The surface covered by our binder was a largely helical stretch near the end of the target chain, rich in acidic side chains, with a few hydrophobic ones among them and a basic loop just beyond. It belonged to HPr, a MarR family transcriptional regulator of protease production from Bacillaceae. Every binding effect described here, like every structure, was predicted by computation rather than measured.

The target sequence was: MDSIQTHKLMNYMRGTYKVLENEWQKNAREIGLTQAEQHVMWIVYLEEEVTITRVSEIGLWDVSTVMQVLKRLKNKLFVKLDKKANDRRVSYVTLTEEGHHKVEASTQYSYAVMNYLDEYRSKSAENAEFLDAMYEFQMEFNQHFHGSEFVKWVERKQVLTT

We began with this 81-residue minibinder: GEELSRLLDKFADYAGSWFQDVAVRRYQAAVAAGDPRTARAVAKQLVRQVRWTLREGDLTPGQIADVRRALRLLQEVAASQ

Structure prediction before any mutation:
């Protein structure tokens, strides 16, 4: 791949991410959180109880960033940090009742990018097949660059609890 | 038939992937609905996904045997008219 084709591809990838980033920021802002705060809370919600190290691994942030976000969320009373009697060297994160309500409220946001993809898929079986192939590529790409634990987390069957 | 559907249930359990589970359910639904065009299209998708899991997955030898058998049967469906 020559340098011209490389720059074109990278600009489209950046443009795609900008759409996602802007929509995540809008969703988080509607519930009074930053994008990072919302994303950390989603990880904790789905894991129910999770180590700081695992939040760092799944969220693709370094540990210091995760700790800064958790400090803000604790001050907002959305998370708790606890240590277990059998290993006090490890801090565990859980959501408070109010934290659970914040995550569940965020599920009401309608993502314009998802509406676009739904319409694109509905136009033909060929479009639907293409989007499925693109999803498969994302699984392979993310496993190569971020490892199997990230892909396993993304691919887990999710259950909303009340 | 029934053997492929059973092996696909095993594949979905071994893989633990939401996306792959959805594809298995779509295949099974297309078969139940008597929709061979959709079943063939989803079988082609599943061939790619099963191959990826065999290459990149962390399967036991027994799981690999089940998944390879599923792959052979899926390829027959994908090649059918």

Binder residues 17 to 21, where a loop entered the second helix, lay against target residues including Y135, M139, E155 and K157. The binder's third helix ran along the target from D132 to Q143. Throughout, residues numbered above 100 belong to the target. Each design was compared with its parent sequence, the best one up to that point.

## Design 1

G to N at position 16, together with E to L at position 56, was predicted to be advantageous. In the loop, G16 had only grazed the target, whereas N16 hydrogen-bonded to the backbone of K157. On the third helix, L56 gave up a hydrogen bond to Q143, but W52 formed one instead and also met V151, while D58 reached K152. Neither mutation could be credited alone, and both were carried forward.

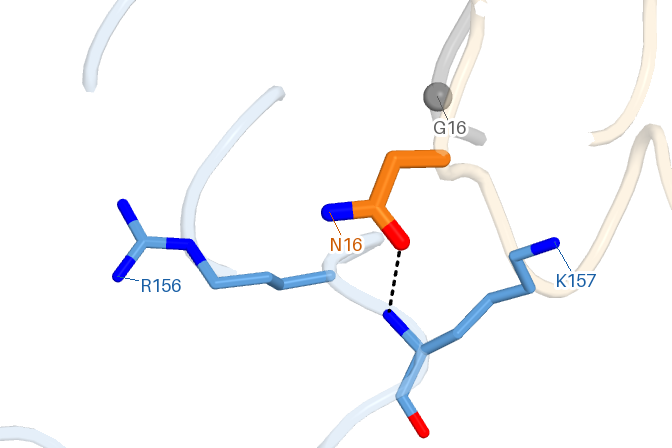
G to N at position 16 near R156 and K157, with the old side chain gray, the new one orange and target residues blue. Only one of the repeated predictions is pictured each time, with dashes for its possible hydrogen bonds; the text counts only contacts that most of the models share.

## Design 2

With D to E at position 13 and F to V at position 19, the design was far less likely to bind, by the model. D13, on the first helix, had hardly reached K157, but F19 had nestled among D132, Y135, E136 and M139. No reliable complex emerged, plausibly because valine was too small to fill that space.

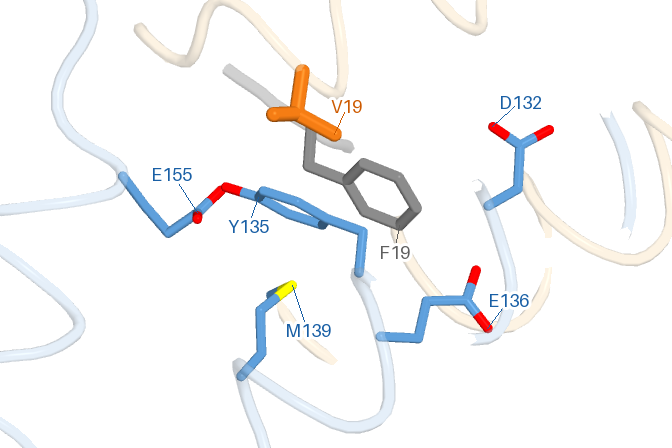
F to V at position 19, with target D132, Y135, E136 and M139.

## Design 3

Combining D to R at position 13 with W to R at position 18 was predicted to be severely damaging. W18 had rested against Y135, and the mutant could not be placed with confidence. Either the lost aromatic contact or the added positive charge near K157 could have been responsible.

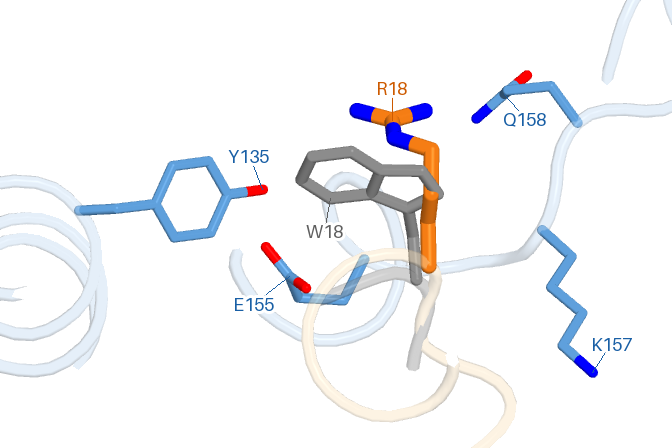
W to R at position 18, with target Y135, E155 and K157.

## Design 4

D to L at position 21 made binding far less likely, by the model. D21, on the second helix, had formed a salt bridge with K157. Leucine offered no charge to pair with the lysine, which may explain why no dependable binding arrangement was found.

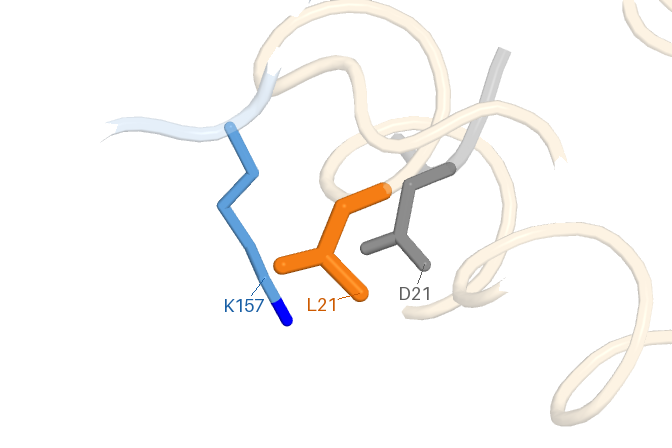
D to L at position 21, beside target K157.

## Design 5

F to H at position 19 and D to Y at position 58 were together predicted to be highly damaging. One put a more polar ring where F19 had met Y135 and M139, and the other removed a loop acid that had paired with K152. The resulting structure was too uncertain to show which mattered more.

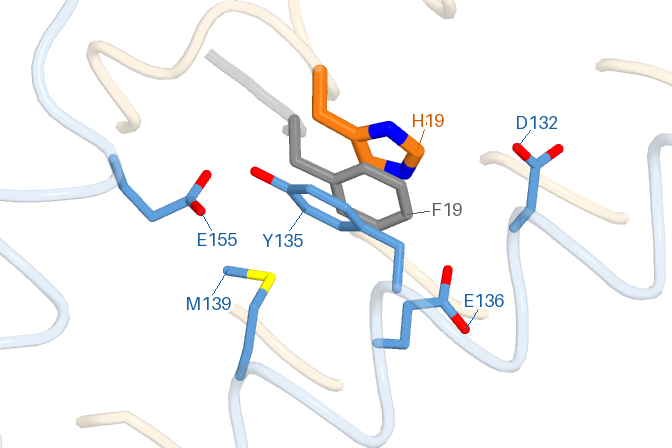
F to H at position 19, among target D132, Y135, E136 and M139.

## Design 6

After A to L at position 23, the design was more likely to bind, by the model. Neither residue held a steady target contact from this spot on the second helix. Elsewhere there were small gains and losses, including a restored hydrogen bond from Q49 to E136, but the contacts did not clearly explain the result. L23 joined the parent sequence.

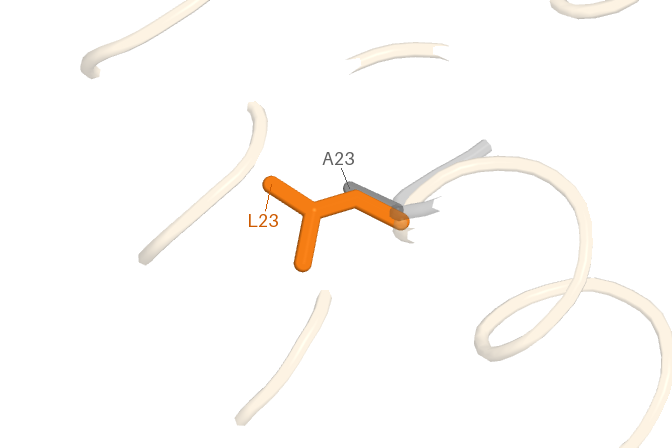
A to L at position 23, with no target residue near enough to draw.

## Design 7

N to A at position 16 was predicted to be strongly damaging. Alanine merely brushed E155, R156 and K157, and the hydrogen bond to the K157 backbone disappeared. Because this mutation came alone, it suggested that the asparagine's amide helped secure the target's loop.

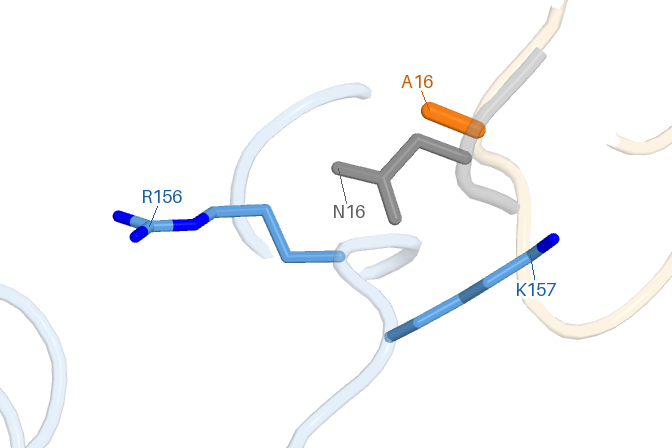
N to A at position 16, near target R156 and K157.

## Design 8

By the model, A to W at position 12 plus W to K at position 18 left the design much less likely to bind. The backbone of A12, on the first helix, had hydrogen-bonded to K157, and W18 had covered Y135. With no trustworthy complex to inspect, crowding at the first site and lost packing at the second both remained possible.

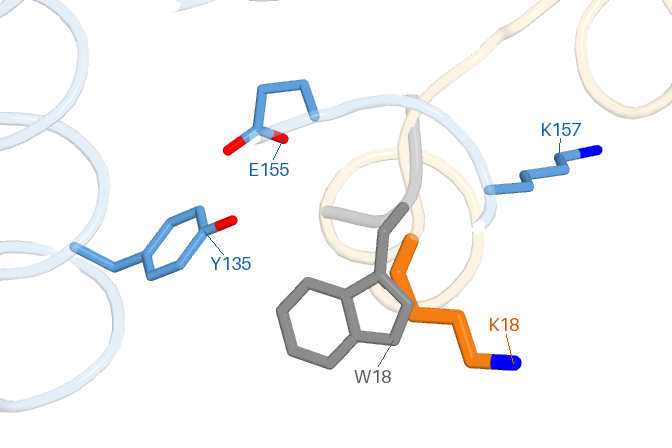
W to K at position 18, with target Y135, E155 and K157.

## Design 9

Next came W to V at position 18 and D to W at position 21, a pair predicted to be very damaging. They removed both the ring against Y135 and the charge facing K157, and the binder's placement became uncertain. A tryptophan three residues along was apparently no compensation.

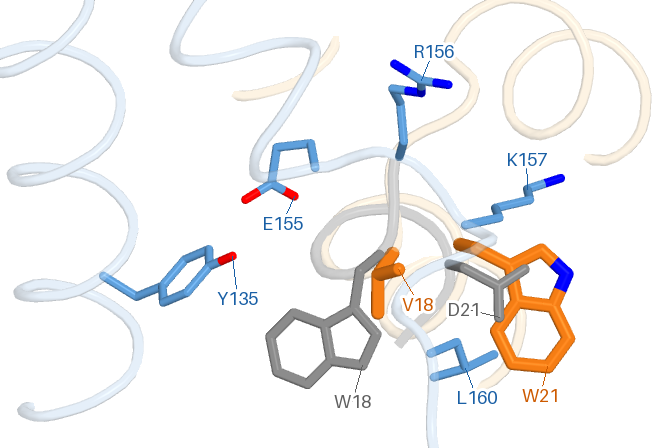
W to V at position 18 and D to W at position 21, with target Y135, E155 and K157.

## Design 10

On its own, W to N at position 18 made the design less likely to bind, by the model. The backbone hydrogen bond with E155 survived, but packing against Y135 did not, and R48 and Q49 each lost a contact with E136. The large ring seemed to supply something the backbone could not.

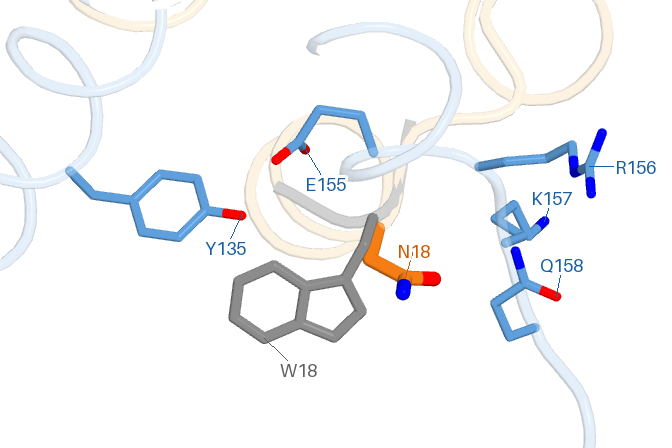
W to N at position 18, near target Y135 and E155.

## Design 11

N to E at position 16, paired with R to H at position 48, was predicted to be severely damaging. E16 lost the bond to the K157 backbone, perhaps because glutamate lacked a side-chain hydrogen-bond donor. On the third helix, H48 still touched E136, but a hydrogen bond replaced the salt bridge. Either change could have contributed.

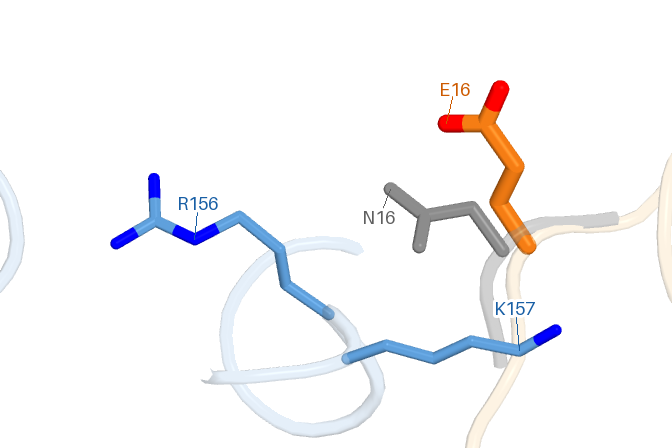
N to E at position 16, beside target R156 and K157.

## Design 12

Binding became far less likely, by the model, with S to H at position 17 and R to E at position 26. S17, in the loop, had hydrogen-bonded to E155, and R26, on the second helix, had formed a salt bridge with D132. No convincing complex remained, possibly reflecting a crowded loop or repulsion between two acids.

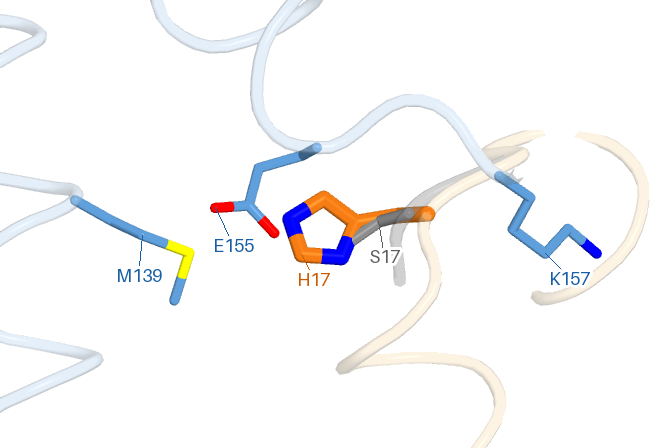
S to H at position 17, with target M139, E155 and K157.

## Design 13

Q to R at position 45 was predicted to be highly advantageous. From the third helix, Q45 had only skimmed D132, whereas R45 lay against A133 and E136 and formed a salt bridge with the latter. Around it, F19 regained contact with E136, A41 met E129, and R48 added a salt bridge to E140. A long, positive side chain appeared well suited to this acidic face, and R45 entered the parent sequence.

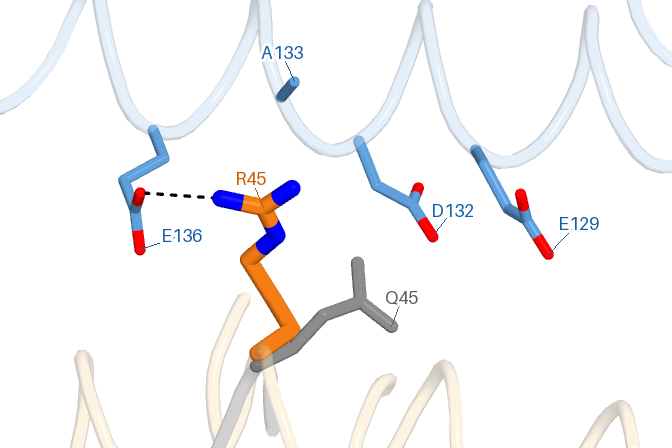
Q to R at position 45, with target E129, D132, A133 and E136.

## Design 14

The design carrying D to I at position 21 was less likely to bind, by the model. Isoleucine still leaned on K157, but the salt bridge was gone, as was the bond from the A12 backbone to that lysine. As with leucine earlier, a hydrophobic side chain seemed a poor substitute for the charge.

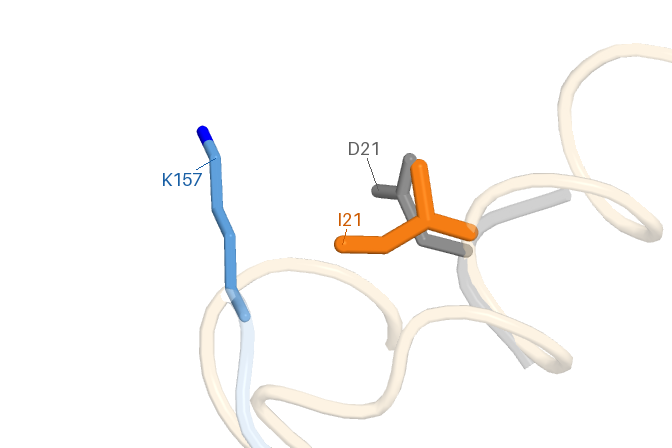
D to I at position 21, beside target K157.

## Design 15

S to T at position 17 was predicted to be strongly damaging. Threonine touched E155 without making serine's hydrogen bond, and neighboring N16 lost its bond to the K157 backbone. One extra methyl group may have been enough to disturb the loop's geometry.

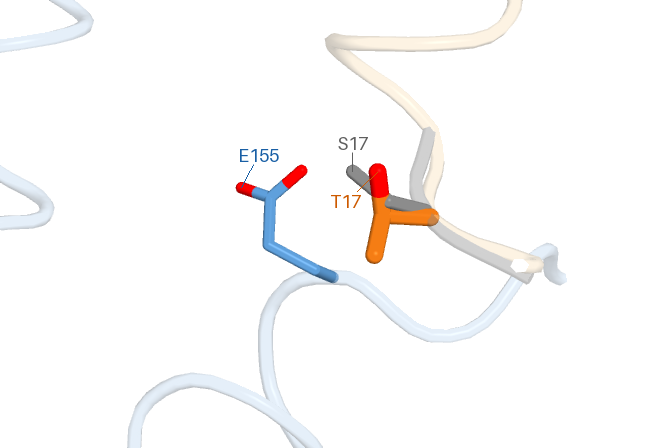
S to T at position 17, next to target E155.

## Design 16

Together, F to Y at position 19 and L to E at position 56 were predicted to be damaging. Y19 gained a hydrogen bond to E136 but left D132. E56 exchanged leucine's packing against K152 for hydrogen bonds to Q143, S148 and, through its backbone, K152. Meanwhile A41, R45 and R48 each lost a packing contact, so the added polar bonds may have come at the expense of fit.

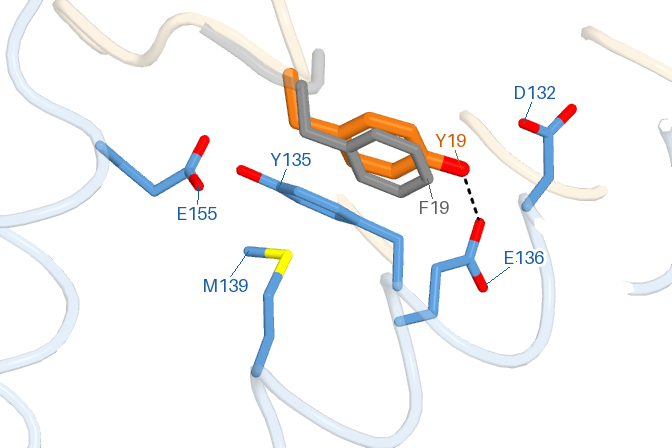
F to Y at position 19, among target D132, Y135, E136 and M139.

## Design 17

N to Y at position 16 with L to F at position 23 gave a design far less likely to bind, by the model. Y16 kept a hydrogen bond to the K157 backbone and lay against R156 and K157, while F23 pressed on D132, which leucine had scarcely reached. These gains did not explain the outcome, though lost packing at A41, R45 and R48 hinted that the rings had shifted the third helix.

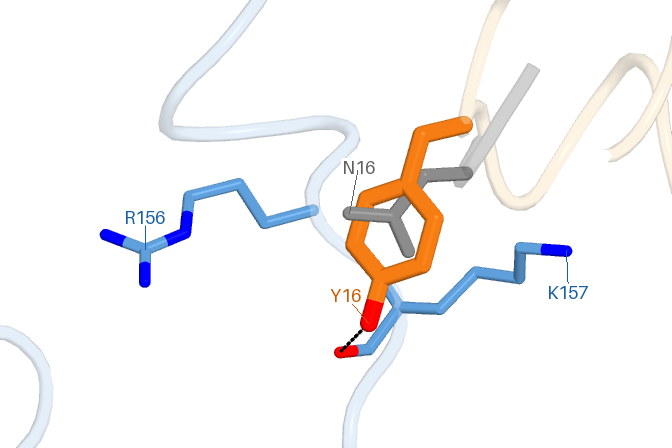
N to Y at position 16, near target R156 and K157.

## Design 18

A to K at position 41 and R to N at position 45 were jointly predicted to be very damaging. On the third helix, K41 turned alanine's packing against E129 into a salt bridge. N45, however, held no lasting target contact, and R48 lost its bridge to E140. The new charge pair apparently could not repay those losses.

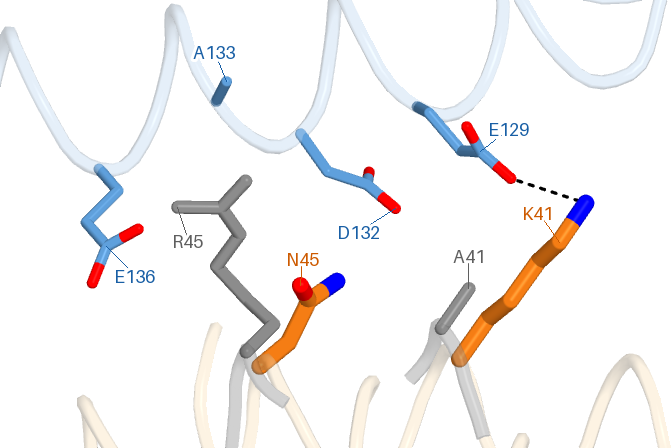
A to K at position 41 and R to N at position 45, with target E129, D132, A133 and E136.

## The resulting binder

The best overall was design 13, which by the model was far more likely to bind than the start. It carried G to N at position 16, A to L at position 23, Q to R at position 45 and E to L at position 56.

Its sequence was: GEELSRLLDKFADYANSWFQDVLVRRYQAAVAAGDPRTARAVAKRLVRQVRWTLRLGDLTPGQIADVRRALRLLQEVAASQ

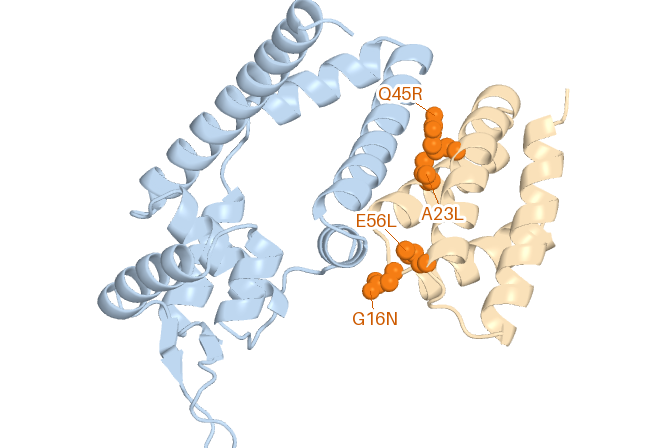
The final complex, with the target pale blue, the binder pale orange and side chains differing from the start as orange spheres.

So what did this target want? Facing E155 and K157, the predictions favored precise polar partners: asparagine at position 16, serine at 17 and aspartate at 21. Between them, they favored aromatic W18 against Y135 and F19 against Y135 and M139, although F19 was only ever changed alongside another residue.

Along the acidic helix, they favored long, positive side chains, most clearly R45, with less direct support for R26 and R48. Q49, W52 and D58 completed the modelled interface but were never tested singly. Leucine was preferred at position 23 for unclear reasons, and at 56 on the evidence of paired mutations only.

The predictions argued against removing the aromatic rings, replacing D21 with a hydrophobic residue, enlarging positions 16 or 17, or giving up the arginines. They favored keeping these interactions intact over adding new contacts at their expense.